# Mutating a nanobody against a MarR family regulator

The surface this nanobody covers is made of helices and adjoining loops, where aromatic and other hydrophobic side chains lie beside arginines. It belongs to a MarR family winged helix-turn-helix transcriptional regulator from Rhodobacterales.

Target: MKVGQKMQSNFAAAILIEKIVRETYTKRSSTAIQPLQWSILRYLQRTPDAQCTMSMLANFLGLTHGPVVRAISTLVKRGLVEQTANLQDARSKTLTLTKAGHEALKLDPILGIASRIGSLPENDRQQFVKLVRSLAMYPVKEDLSENEVNTSN

Starting nanobody: QVQLVESGGGLAQAGGSLRLSCAASGRTISGYDMAWFRQPPGKEREFVAAGFALDGGTYYADSVKGRFTISRDNAKNTVYLQMNSLKPEDTAVYYCAAGPFISRFGARGGGYWGQGTQVTVSS

Numbering is sequential along each chain, not by an antibody scheme. Of the nanobody's three binding loops, CDR1 starts at target Pro48, CDR2 covers Arg133, Ser134 and Met137, and CDR3 reaches from Tyr43 and Phe60 to the stretch around Pro139.

All structures and binding effects here are computed predictions, not measurements. Each mutant is built on the best design so far, called the reference.

## Arg104Phe

Does Arg104Phe in CDR3 strengthen binding?

Result: No, predicted binding weakens greatly. Binder Arg104 lies against target Met137 and Tyr138, with a backbone-to-backbone hydrogen bond to Met137. The mutant cannot be placed reliably, leaving the cause unclear.

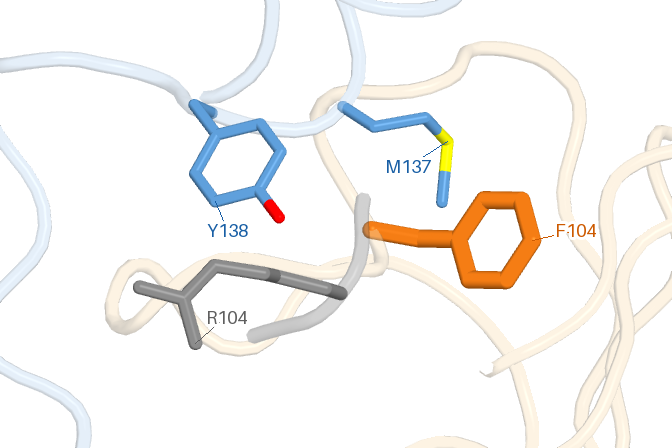
Arg104Phe on the reference pose near target Met137 and Tyr138, with the old side chain gray, the new orange and target residues blue. Only one of the repeated predictions is pictured each time, with dashes for its possible hydrogen bonds; some don't hold up in repeat predictions, and the text doesn't count them.

## Asp33Gln, Asp55Asn and Gly106His

Is this mutant, altered in every CDR, a worse binder?

Result: Yes, it is predicted to be far worse, with no dependable pose. Neutralizing binder Asp55 removes its salt bridge to target Arg133, a plausible cost. The other two positions had no stable contacts but may share the blame.

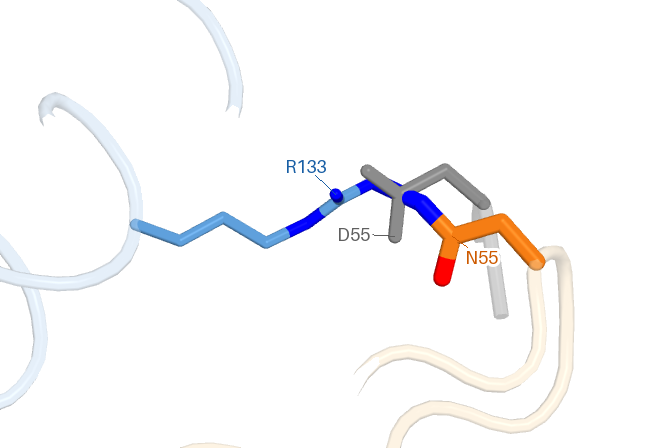
Asp55Asn beside target Arg133.

## Phe105Trp and Gly109Ile

What happens when these CDR3 residues grow?

Result: Binding probably deteriorates sharply. Binder Phe105 rested on target Pro139 and Leu144, while Gly109's backbone hydrogen-bonded to target Tyr43. Added bulk may not fit, though no trustworthy pose confirms this.

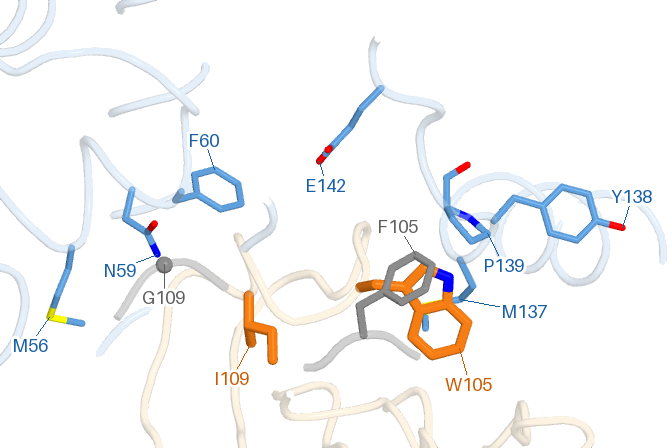
Phe105Trp and Gly109Ile with target residues including Phe60 and Pro139.

## Tyr59Ile

Does Tyr59Ile in CDR2 bring stronger binding?

Result: Yes, stronger binding is predicted, and this becomes the reference. Tyrosine touched target Ser134 and Met137; isoleucine meets Arg133. The pose shifts: binder Pro100 reaches target Arg46, and binder Arg104 gains a backbone hydrogen bond with target Ala136, although CDR3 gives up contacts at Tyr138 and Pro139. The smaller side chain may let the nanobody settle better.

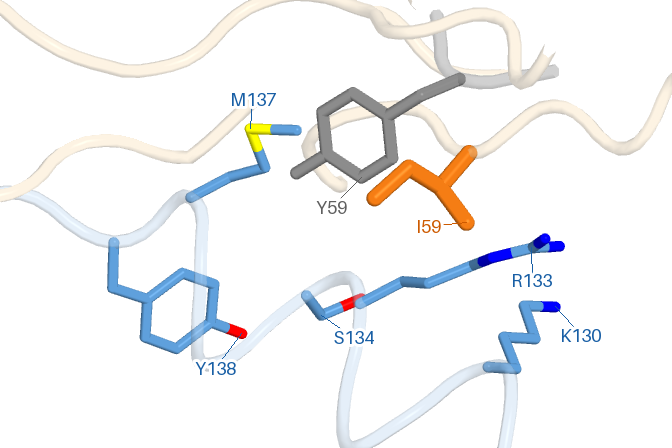
Tyr59Ile near target Arg133, Ser134 and Met137.

## Gly31Val and Ala107Leu

Is the mutant with these larger hydrophobic residues worse at binding?

Result: No, it is predicted to be better, and both mutations carry forward. In CDR1, Val31 keeps glycine's backbone hydrogen bond to target Arg46 and nestles against Tyr43, Arg46, Thr47 and Phe60. The shifted pose brings binder Tyr32 onto target Phe60 but breaks binder Asp33's salt bridge to Arg46. Position 107 makes no lasting contact before or after, so valine's packing is the likelier cause, though untested alone.

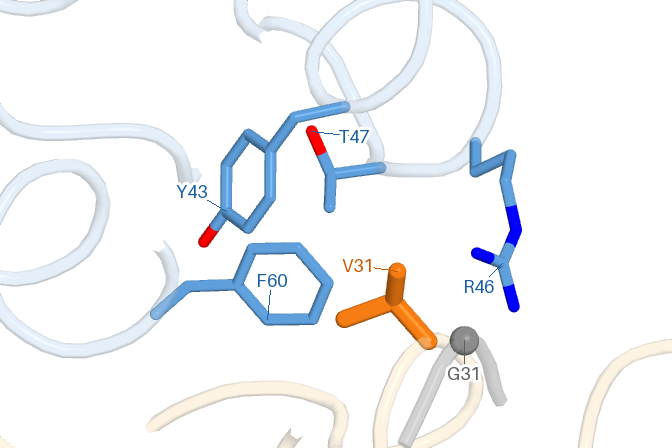
Gly31Val, overlaid in the new pose, with target Tyr43, Arg46, Thr47 and Phe60.

## Arg104Phe in the Val31 background

What does Arg104Phe do to this reference?

Result: Binding probably deteriorates. As the pose shifts, the new ring lands on target Phe60, abandoning arginine's packing and backbone bond with target Met137. Binder Arg108 also loses its salt bridge to target Asp143. The aromatic contact apparently cannot compensate.

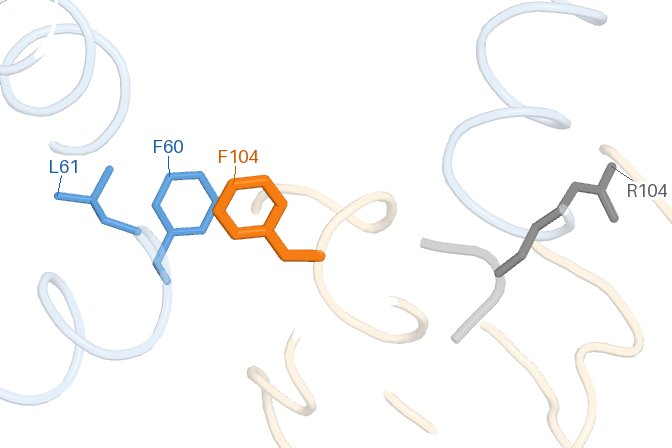
Arg104Phe, overlaid in the new pose, with target Phe60 and Leu61.

## Gly111Thr

Does Gly111Thr in CDR3 tighten binding?

Result: No, modelled binding weakens. Glycine's backbone hydrogen-bonded to target Asn59, whereas threonine finds no consistent partner. Glycine may allow a backbone shape that branched threonine resists.

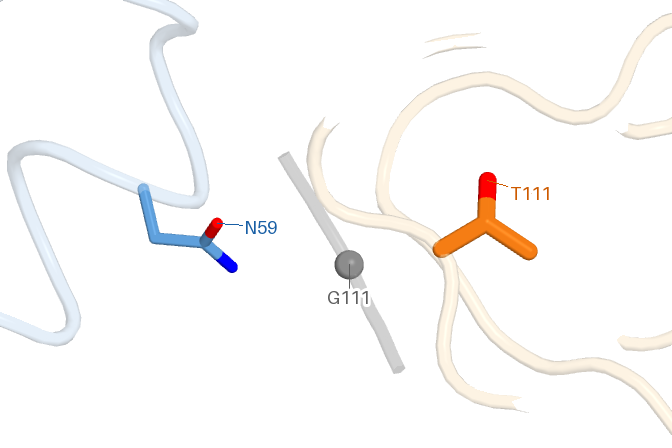
Gly111Thr beside target Asn59.

## Pro100Val and Arg104Phe

Is this CDR3 double mutant a poorer binder?

Result: Yes, it is predicted to be much poorer. In a different pose, binder position 100 moves from target Phe60 to Arg46, and Phe104 only grazes Phe60, losing the hold on target Met137. Proline's rigidity may help organize the loop, but Arg104Phe alone already hurts here.

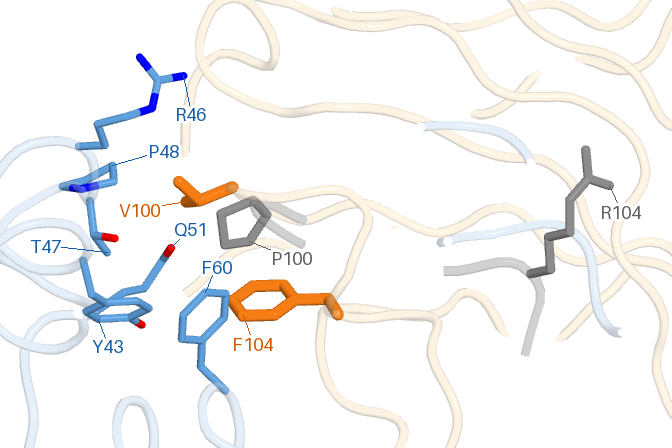
Pro100Val and Arg104Phe, overlaid in the new pose, near target Arg46 and Phe60.

## Gly109Ser

What happens to binding with Gly109Ser in CDR3?

Result: It probably stays level, and the reference stands. Glycine has no regular contact in this reference, and serine merely brushes target Gly62. Losses elsewhere, including binder Gly111's bond to target Asn59, seem to cost little.

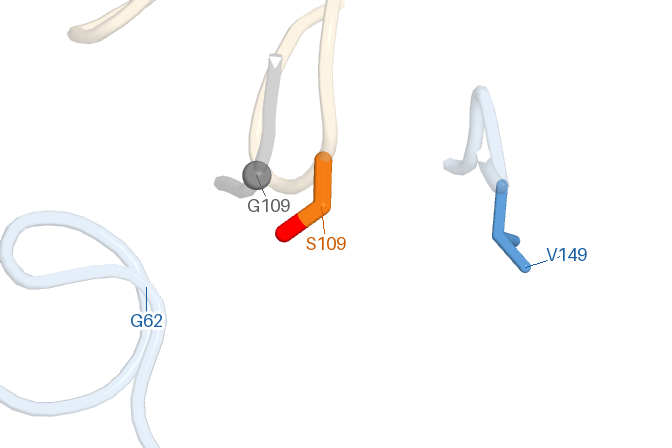
Gly109Ser with target Gly62 and Val149.

## Pro100Val and Phe105Arg

Does this CDR3 pair produce stronger binding?

Result: No, predicted binding falls steeply. Binder Val100 retains proline's contact with target Phe60, while position 105 trades target Pro139, Leu144 and Asn147 for acidic Asp143 and Glu148. Despite the complementary charges, the pose shifts and CDR1 loses hydrogen bonds to target Gln51 and Arg46, which may explain the drop.

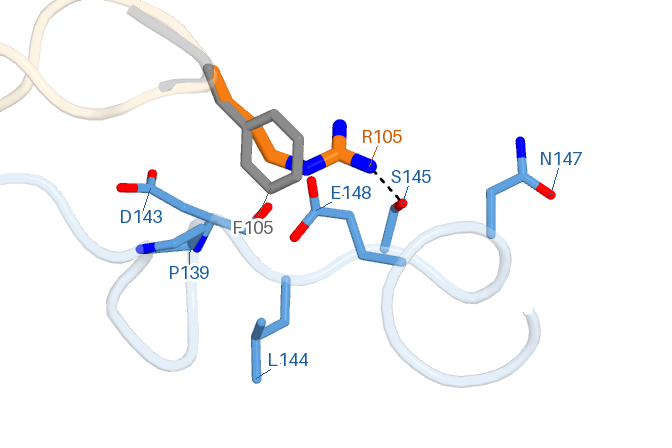
Phe105Arg near target Pro139, Asp143, Leu144 and Glu148.

## Phe101Trp and Gly109Ser

Is binding worse with these CDR3 mutations?

Result: No, it is predicted to be equivalent, and neither is kept. Binder Phe101 skimmed target Phe60 and Leu61; tryptophan, whose ring carries an NH donor, hydrogen-bonds to the backbone of target Ala136. Serine again brushes target Gly62, and binder Arg108 loses target Val140, perhaps offsetting the gain.

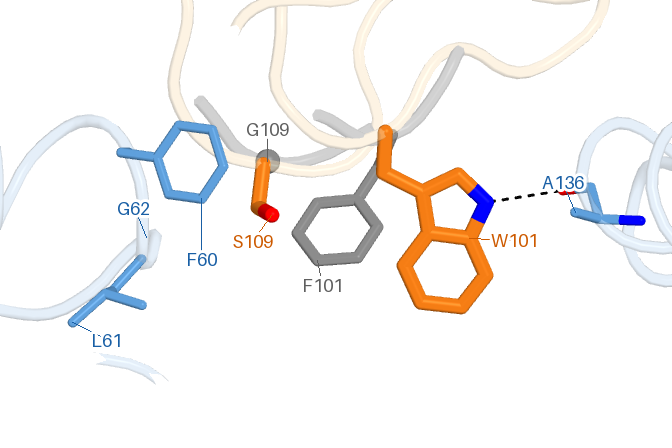
Phe101Trp and Gly109Ser with target Phe60, Leu61, Gly62 and Ala136.

## Arg104Phe, Phe105Arg and Tyr112Phe

What happens when CDR3 carries all three?

Result: Binding probably improves, making this the reference. Binder Phe104 preserves the backbone bond and packing with target Met137 and adds Tyr138. Binder Arg105 keeps only target Pro139, and binder Phe101 settles against target Leu61. At target Asn59, position 112's contact fades and Gly111's bond disappears.

Arg104Phe and Phe105Arg each appeared in weaker mutants. Together they swap a ring and a charge while preserving net charge, which may suit the loop, though Tyr112Phe could also contribute.

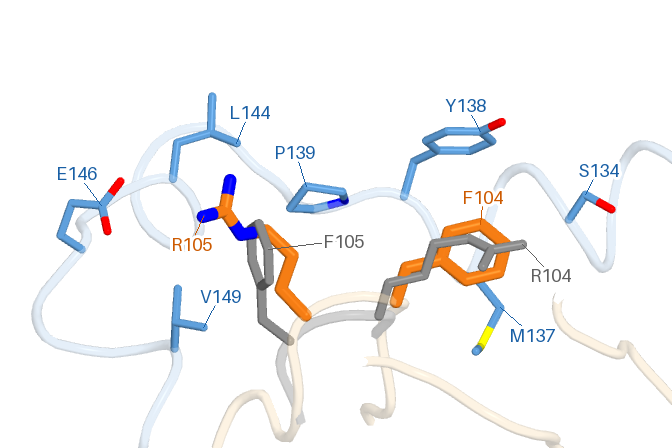
Arg104Phe and Phe105Arg near target Met137, Tyr138 and Pro139.

## Ile59Arg and Phe104Tyr

Do these more polar residues strengthen binding?

Result: No, computed binding weakens. Binder Tyr104 keeps phenylalanine's contacts, but position 59 leaves target Arg133 and Ser134 for Met137, possibly repelled by Arg133's like charge. Despite gains elsewhere, binder Phe101 and Ile102 lose target Leu61 and Met137, respectively. Either mutation could be responsible.

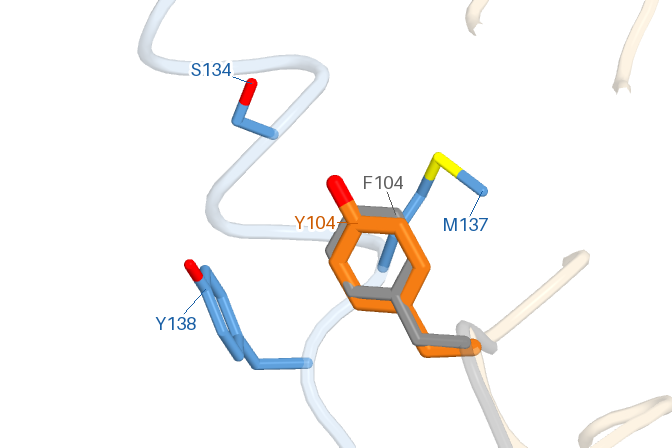
Phe104Tyr with target Ser134, Met137 and Tyr138.

## Pro100Val and Phe101Trp

Is the nanobody worse with these CDR3 neighbors replaced?

Result: Yes, it is expected to bind far worse. Valine still meets target Phe60, but tryptophan loses phenylalanine's contact with target Leu61, and CDR1 loosens at Arg46 and Phe60. Since Phe101Trp was tolerated earlier, suspicion falls on losing the proline.

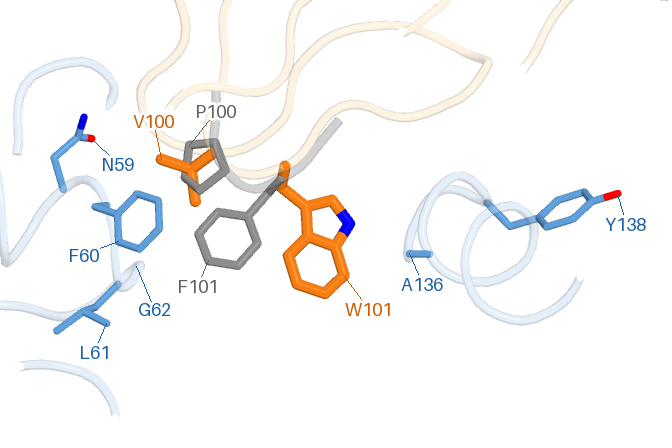
Pro100Val and Phe101Trp near target Phe60, Leu61 and Ala136.

## Val31Gly, Phe104Pro and Arg108Ser

How does binding respond to this trio?

Result: It probably deteriorates severely, and no reliable pose emerges. Glycine removes valine's packing around target Tyr43. Proline lacks a backbone NH, which could disrupt the bond to target Met137. Serine is probably too short to replace arginine's hydrogen bond to target Ala136 and contacts with Val140 and Asp143. These costs cannot be separated.

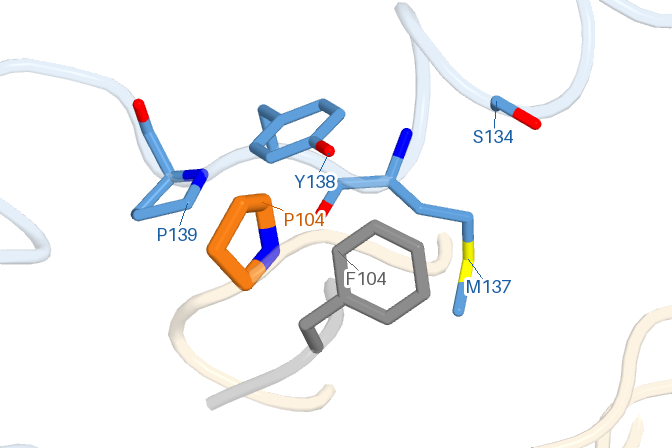
Phe104Pro on the reference pose near target Met137 and Tyr138.

## Val31Asp and Ser103Phe

Does this CDR1 and CDR3 pair improve binding?

Result: No, predicted binding is much weaker, with the pose uncertain. Aspartate puts a charge where valine met target Tyr43 and Phe60, plausibly costly even beside Arg46. Phenylalanine may crowd the target around Met137 and Pro139, which serine only lightly touched.

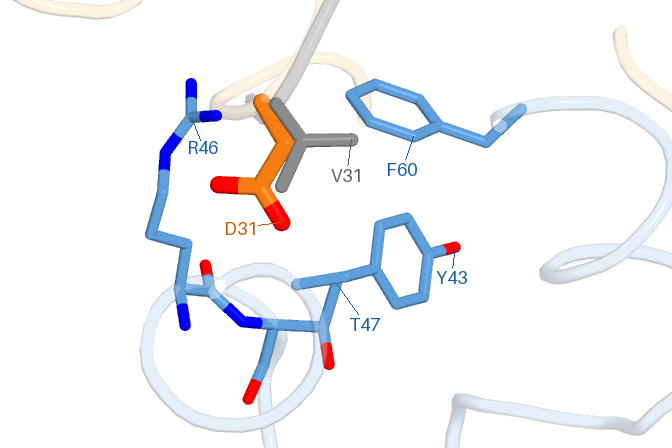
Val31Asp on the reference pose with target Tyr43, Arg46, Thr47 and Phe60.

## Tyr32His and Ile102Leu

Is this mutant worse at binding than the reference?

Result: Yes, it is predicted to be worse. In CDR1, Tyr32 leaned on target Phe60, whereas histidine scarcely reaches Arg46. In CDR3, leucine keeps isoleucine's contact with target Met137. The pose shifts and binder Val31 and Pro100 also leave Phe60, suggesting that covering this ring matters.

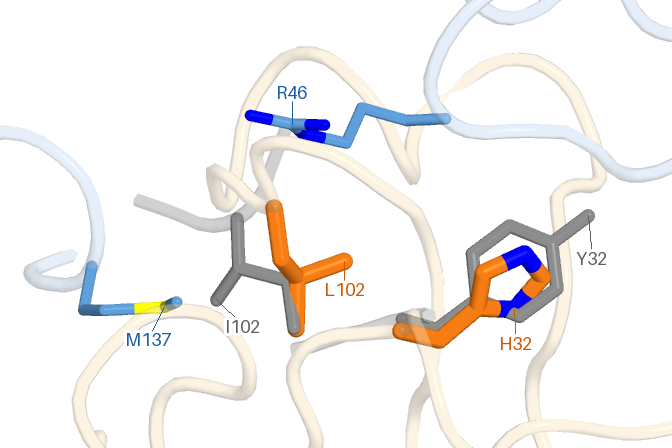
Tyr32His and Ile102Leu, overlaid in the new pose, with target Arg46 and Met137.

## What this target wants

The best design carries Gly31Val, Tyr59Ile, Arg104Phe, Phe105Arg, Ala107Leu and Tyr112Phe. It is predicted to bind far better than the start, through a confidently modelled interface.

Final nanobody: QVQLVESGGGLAQAGGSLRLSCAASGRTISVYDMAWFRQPPGKEREFVAAGFALDGGTIYADSVKGRFTISRDNAKNTVYLQMNSLKPEDTAVYYCAAGPFISFRGLRGGGFWGQGTQVTVSS

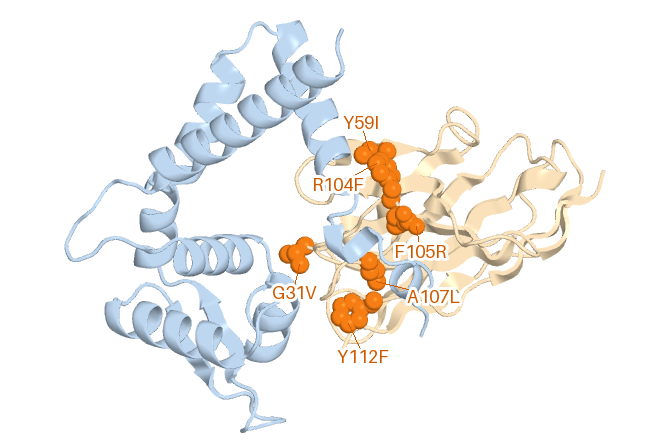
The final complex, with the target pale blue, the binder pale orange and mutated side chains as orange spheres.

The predictions favor hydrophobic cover over two target patches. Around target Tyr43, Phe60 and Leu61, the binder offers compact Val31, aromatic Tyr32 and Phe101, and rigid Pro100. Around target Met137, it gathers Phe47, Ala50, Phe52, Ile102 and Phe104, the last also bonding through its backbone. At the edges, binder Ile59 and acidic Asp55 meet target Arg133, while long Arg108 reaches the backbone of target Ala136.

The predictions disfavor threonine at binder position 111, and Phe104 introduced alone; that ring is favored only alongside Arg105 and Phe112. Combined mutants also caution against replacing Pro100, putting charge at 31 or 59, shrinking Tyr32 or neutralizing Asp55, although none of those changes is tested by itself.